# Mutating a nanobody against a VapC family toxin

The target was a VapC family toxin of a type II toxin-antitoxin system, from an Acidobacteriota bacterium: MAEAAVAGERVLLDASALLAVIYEETGAGEVHEALRGQAVMSAVNVGEVVARLDEDGWTRREVAGVIDGFDLEIVPFDTAAAVLSGEFRSRTRRHAIGLGGRACVATAKQLGIPALTADPVWKKLRLPGVRVRCIGED

The starting binder was a nanobody (VHH): QVQLQESGGGLVQAGGSLRLSCKASGIDVSTIVATWYRQAPGKERELVALILLSGLTVTVDSVKGRFTISRDNVQNTVYLEMNNLKPEDTAVYYCNALDTDEKVHYWGQGTQVTVSS

The two are predicted to dock like this:
Amino acid sequence: MAEAAVAGERVLLDASALLAVIYEETGAGEVHEALRGQAVMSAVNVGEVVARLDEDGWTRREVAGVIDGFDLEIVPFDTAAAVLSGEFRSRTRRHAIGLGGRACVATAKQLGIPALTADPVWKKLRLPGVRVRCIGED
Amino acid sequence: QVQLQESGGGLVQAGGSLRLSCKASGIDVSTIVATWYRQAPGKERELVALILLSGLTVTVDSVKGRFTISRDNVQNTVYLEMNNLKPEDTAVYYCNALDTDEKVHYWGQGTQVTVSS
């Protein structure tokens, strides 16, 4: 079981977490719980979800409807987040975590909230000031 | 062979109600993401509502509070309950099923809904 969020605390979703709900993947229940509370997502990671759904043949209106329907707090990716993202490259590179993942963890640090992911590789990350939860177990 | 058959459309007065049905065969509605679309004359097809495998529903703002999507796994049917209908709801309504394993969309043939003032 991943580190539990503080009660009433916002949780930042990466793209894989939201896709787990959309496609009802293993561990999606944990993301469903976050969505009942205060779920946040970087605009960068929203873009990743949009790209994946488009690739999978969803229409533009379906994608817009699904994103709107989750009623997420969407955070713009500003210069401060961009700098943090760049600073994290050396600690994420060996795990093949690209800009999308770095944007997520940078935004999580910026907001002081945990990041929730479906990618188990994130359990290996040691990022100063970033809490990471992975859906499923441990 | 996957097939979707819509029914329940027709002519109704403004303020009235209709229930659309989408009967599925060749696939279980419990295993798909179901979506209702509509297309008015001269307009692009637009999403109205969808229901995820979990049962979580999404409804667009223009029909929120008036339309409800649901799924009956026993009857293998997806429904769209439409209440307080307005003339701007006039359209052909289509059912869509996304097979989440195969990432393939299936479409019904559509049912006409006409709302008179």

The site spanned helical residues of the target, including Y23, D56, R61, E62, V66 and F70, and loop residues such as E24 and W58. The nanobody's CDR2 lay against E24 and the stretch from G65 to F70, CDR1 and CDR3 met W58, and the framework faced R61 and E62. Numbering is sequential along each chain and follows no antibody scheme. Every structure and outcome here is a model's prediction, not an experimental result.

## Step 1: V58F

V58F in the binder was expected to raise affinity greatly. This CDR2 valine had rested on the target's G65 and G69, whereas phenylalanine covered V66, G69 and F70. Glycine leaves room on a helix surface, and the ring probably used it to reach the hydrophobic side chains nearby. This design became the running best.

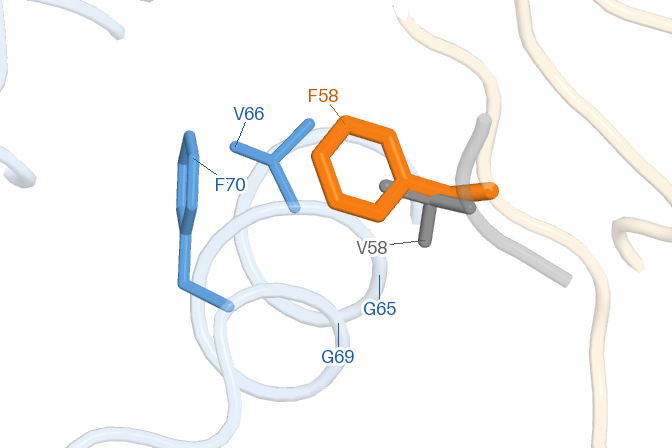
V58F beside target G65, V66, G69 and F70, with the old side chain gray, the new one orange and target residues blue. Each close-up shows one of several predicted models, with close polar atoms joined by dashes; the text goes by what most predictions agree on, which may be fewer bonds.

## Step 2: F58L

The F58L mutant was predicted to have reduced affinity. Leucine held the target's V66 and G69 but lost F70, suggesting a poorer fit to the patch. A new contact between binder L53 and target Y23 did not compensate, and phenylalanine stayed.

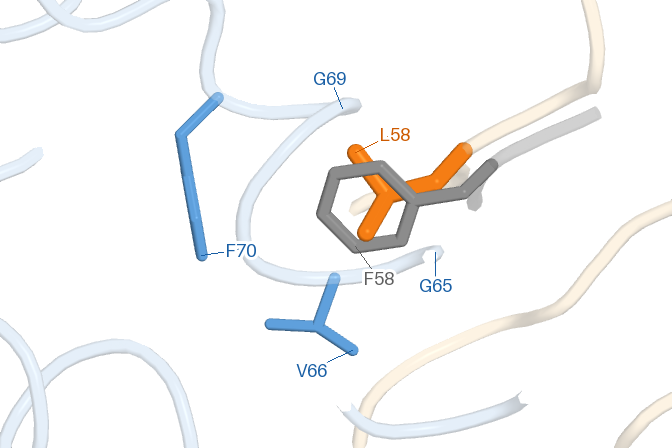
F58L with target G65, V66, G69 and F70.

## Step 3: L56F+F58M

Bearing L56F+F58M, the binder was modelled as binding less strongly. In CDR2, F56 added the target's G69 to leucine's contact with F70, while M58 lay on G65 and G69, away from V66 and F70. Binder K103 gained a salt bridge to target D56, but the pair was dropped. This step alone could not apportion the loss.

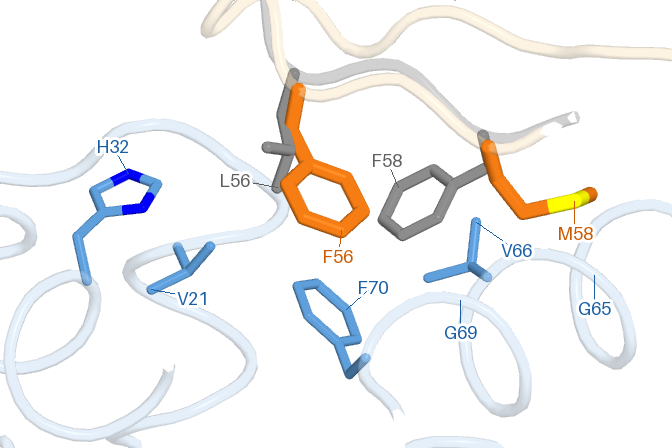
L56F+F58M with target V21, H32, G65, V66, G69 and F70.

## Step 4: F58M

F58M alone likely made the binder neither tighter nor looser than the running best, which was kept. The long, flexible methionine reached the target's V66, G69 and F70, just as the ring had. The previous loss therefore seemed to come from L56F or the combination, perhaps because the new ring displaced methionine from the patch.

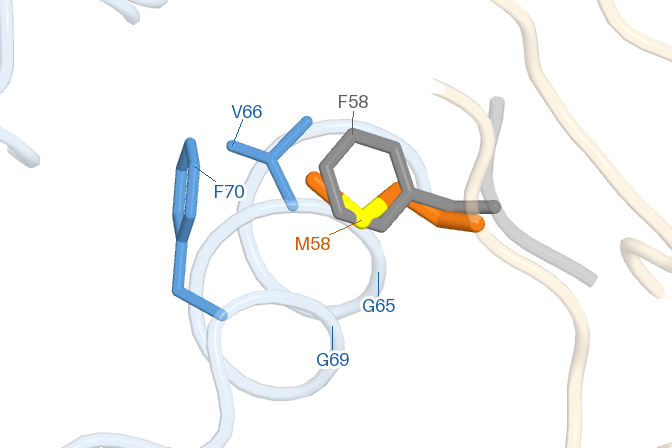
F58M with target G65, V66, G69 and F70.

## Step 5: L56T+L98F

Together, L56T+L98F were expected to raise affinity. Threonine gave up leucine's contact with the target's F70 and only grazed H32. In CDR3, F98 lay on the target's G57 and W58 as leucine had, though with a broader, aromatic face. Elsewhere, binder Y37 gained target R61 and binder H105 gained E62, which binder L47 lost. Both mutations were carried forward, their separate contributions unresolved.

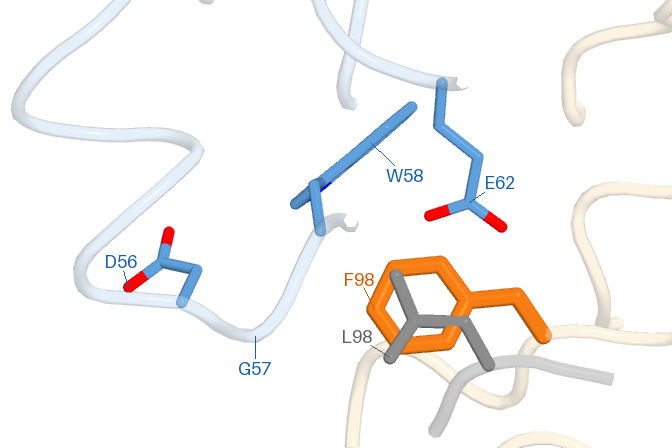
L98F with target D56, G57, W58 and E62.

## Step 6: S54K+F98R

The S54K+F98R mutant was classed as having much lower predicted affinity. Binder S54, in CDR2, had lain against the target's E24, and F98 against G57 and W58. The mutant could not be placed reliably, so there were no new contacts to read. Either long, charged side chain might have been responsible, and neither was kept.

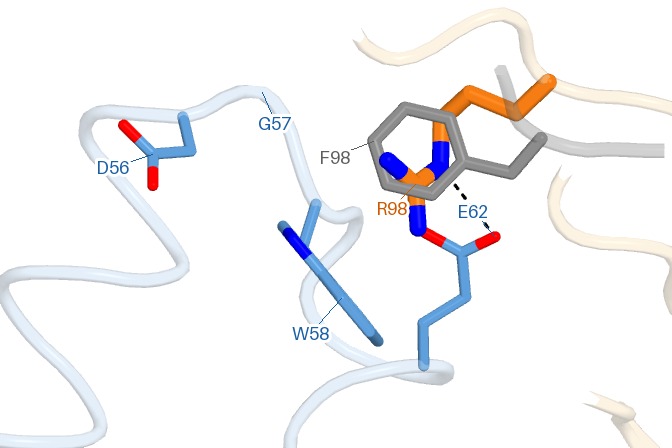
F98R with target D56, G57, W58 and E62.

## Step 7: N96K

With N96K, the binder was predicted to hold the target less strongly. This CDR3 asparagine had only brushed the target's E62, and lysine formed a salt bridge with it. Binder Y37 gained hydrogen bonds to T59 and E62, and L47 regained E62. However, binder Y37 and R45 both lost the target's R61, and binder T100 lost W58. Those losses may have outweighed the new charge pair, and asparagine stayed.

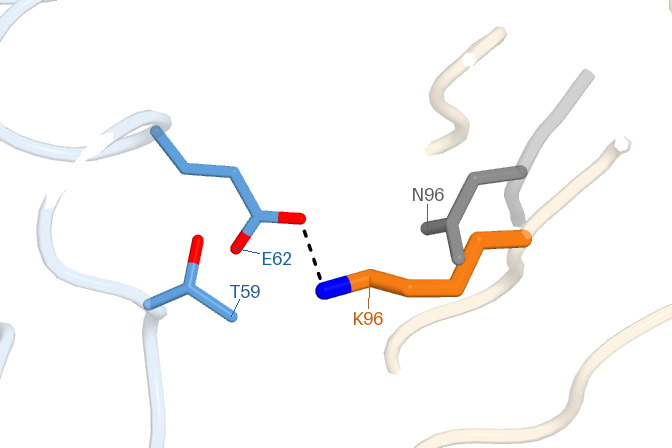
N96K with target T59 and E62.

## Step 8: F98Q

F98Q likely made the binder far looser than the running best. Glutamine still touched the target's W58 and hydrogen-bonded to it and to E62, but left G57, while binder H105 lost its packing on E62. Further polar contacts, from binder Y37 to T59 and K103 to D56, did not rescue the design. Hydrogen bonds must compete with water and were probably a poor exchange for a buried ring, so F98 remained.

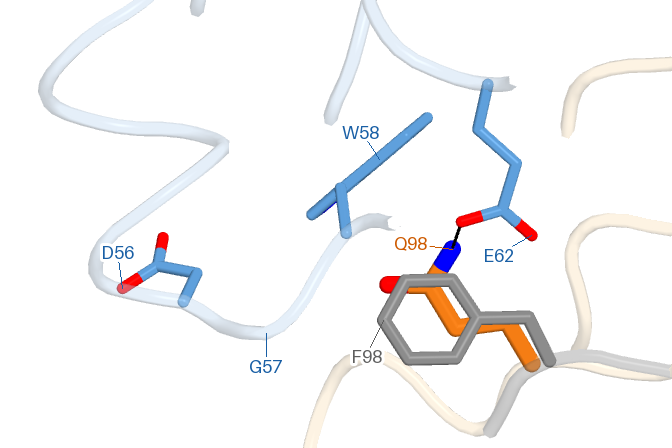
F98Q with target D56, G57, W58 and E62.

## Step 9: H105T

H105T was expected to lower affinity sharply. This CDR3 histidine had lain against the target's T59 and E62 and hydrogen-bonded to the latter. Threonine may have been too short to do both jobs, although the mutant gave no trustworthy binding mode in which to check. Histidine was retained.

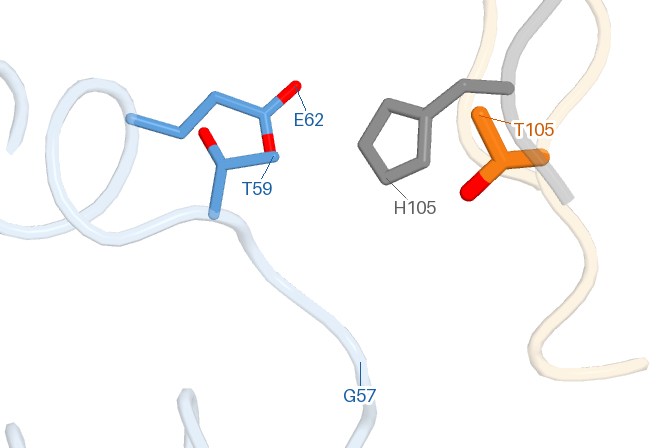
H105T with target G57, T59 and E62.

## Step 10: S54G

The S54G mutant was predicted to be affinity-enhancing. Serine had pressed against the target's E24, whereas glycine hardly met it. Two neighbouring binder leucines gained contacts, L52 with the target's I22 and L53 with Y23. Removing the side chain plausibly let CDR2 settle onto this hydrophobic surface, and the design became the running best.

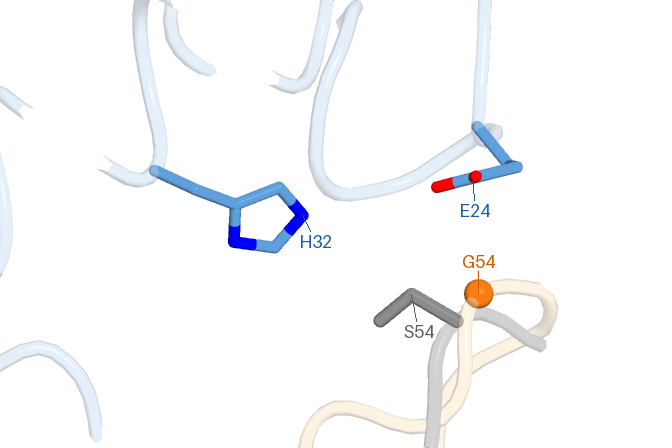
S54G with target E24 and H32.

## Step 11: F58V

Bearing F58V, a return to the original residue, the binder was computed to bind less strongly. Valine touched only the target's G69, giving up V66 and F70. It again appeared too short for the patch, and phenylalanine stayed.

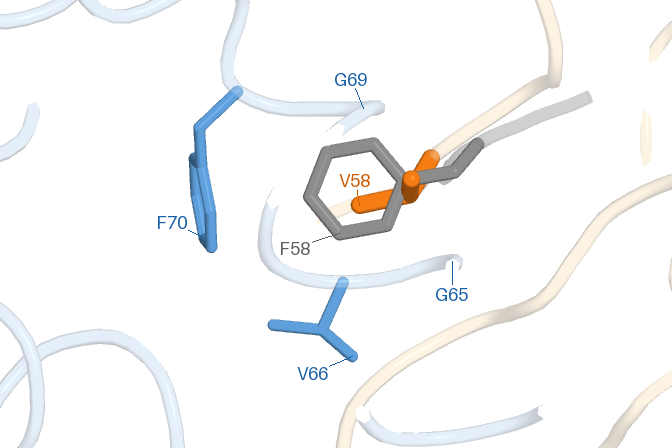
F58V with target G65, V66, G69 and F70.

## Step 12: G54L

G54L likely made the binder looser than the running best. Leucine restored packing on the target's E24, but binder L53 and T100 both lost Y23. As with serine, a side chain here seemed to hold the loop away from a better contact, so glycine was kept.

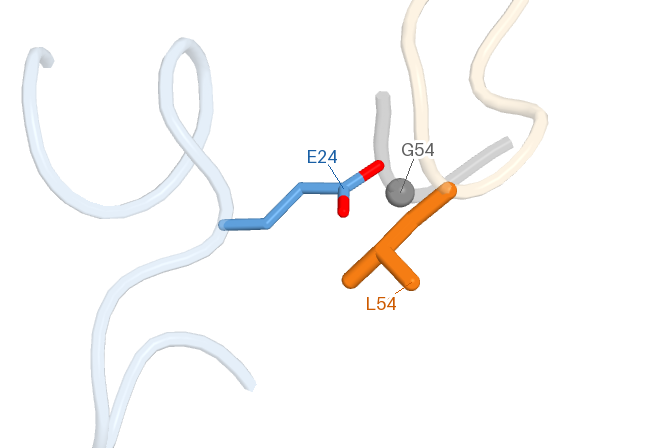
G54L with target E24.

## Step 13: F58I

F58I was expected to leave affinity roughly intact. Isoleucine covered the target's V66 and G69 and missed F70, which binder L52 picked up. That may have compensated, but leucine had touched the same two residues and fared worse in an earlier background, so the contacts did not fully explain the difference. The running best was unchanged.

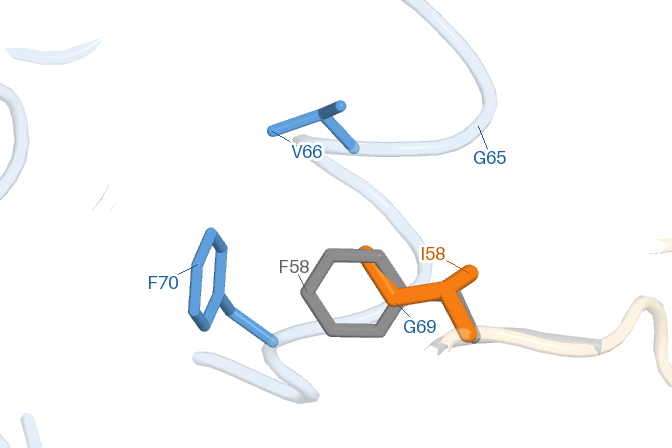
F58I with target G65, V66, G69 and F70.

## Step 14: F98L

The F98L reversion was classed as lowering predicted affinity. Leucine kept the target's W58 but lost G57, and phenylalanine was retained. This isolated a benefit of the ring and suggested that L98F had contributed to the gain in step 5. The effect of L56T alone remained unknown.

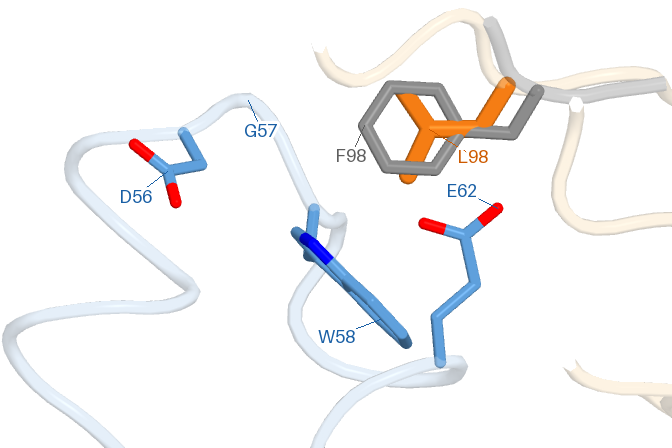
F98L with target D56, G57, W58 and E62.

## Step 15: L53V+F98Q

With L53V+F98Q, the binder was predicted to bind far less strongly. The shorter valine left the target's Y23 and only skimmed E24. Glutamine again traded G57 for hydrogen bonds to W58 and E62, and binder Y37 lost R61. F98Q had already been very costly alone, so the share due to L53V could not be judged. Neither was carried forward.

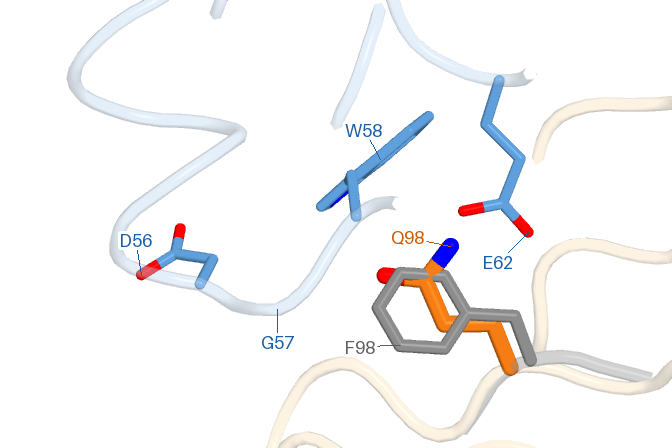
F98Q with target D56, G57, W58 and E62.

## The resulting design

The overall best came from step 10 and carried S54G+L56T+F58's parent mutation V58F, together with L98F. It was predicted to bind far more strongly than the starting nanobody, with a confidently modelled interface.

Its sequence was: QVQLQESGGGLVQAGGSLRLSCKASGIDVSTIVATWYRQAPGKERELVALILLGGTTFTVDSVKGRFTISRDNVQNTVYLEMNNLKPEDTAVYYCNAFDTDEKVHYWGQGTQVTVSS

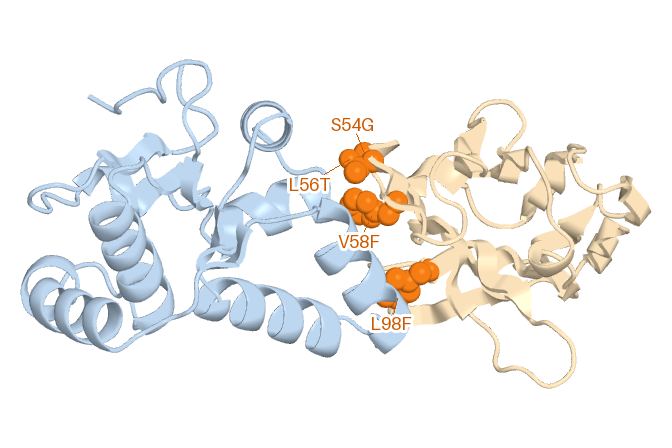
The final complex, with the target pale blue, the binder pale orange and side chains that differ from the start as orange spheres.

## What this target wants from a binder

The predictions favored hydrophobic cover on two patches. Over the target's V66, G69 and F70, binder position 58 did well with phenylalanine, and about equally with methionine or isoleucine, but worse with valine or leucine. Over the target's G57 and W58, binder position 98 preferred phenylalanine to leucine, and glutamine was heavily disfavored.

They also favored glycine at binder position 54, apparently freeing L52 and L53 to meet the target's I22 and Y23, and histidine at 105, against T59 and E62. The framework's hold on the target's R61, through Y37, R45 and L47, was part of the best interface, though those positions were never mutated.

The models argued against bulk at binder position 54, threonine at 105, lysine at 96, and the pairing of F56 with M58. Across these steps, an added salt bridge or hydrogen bond did not improve predicted affinity when existing packing was lost along with it.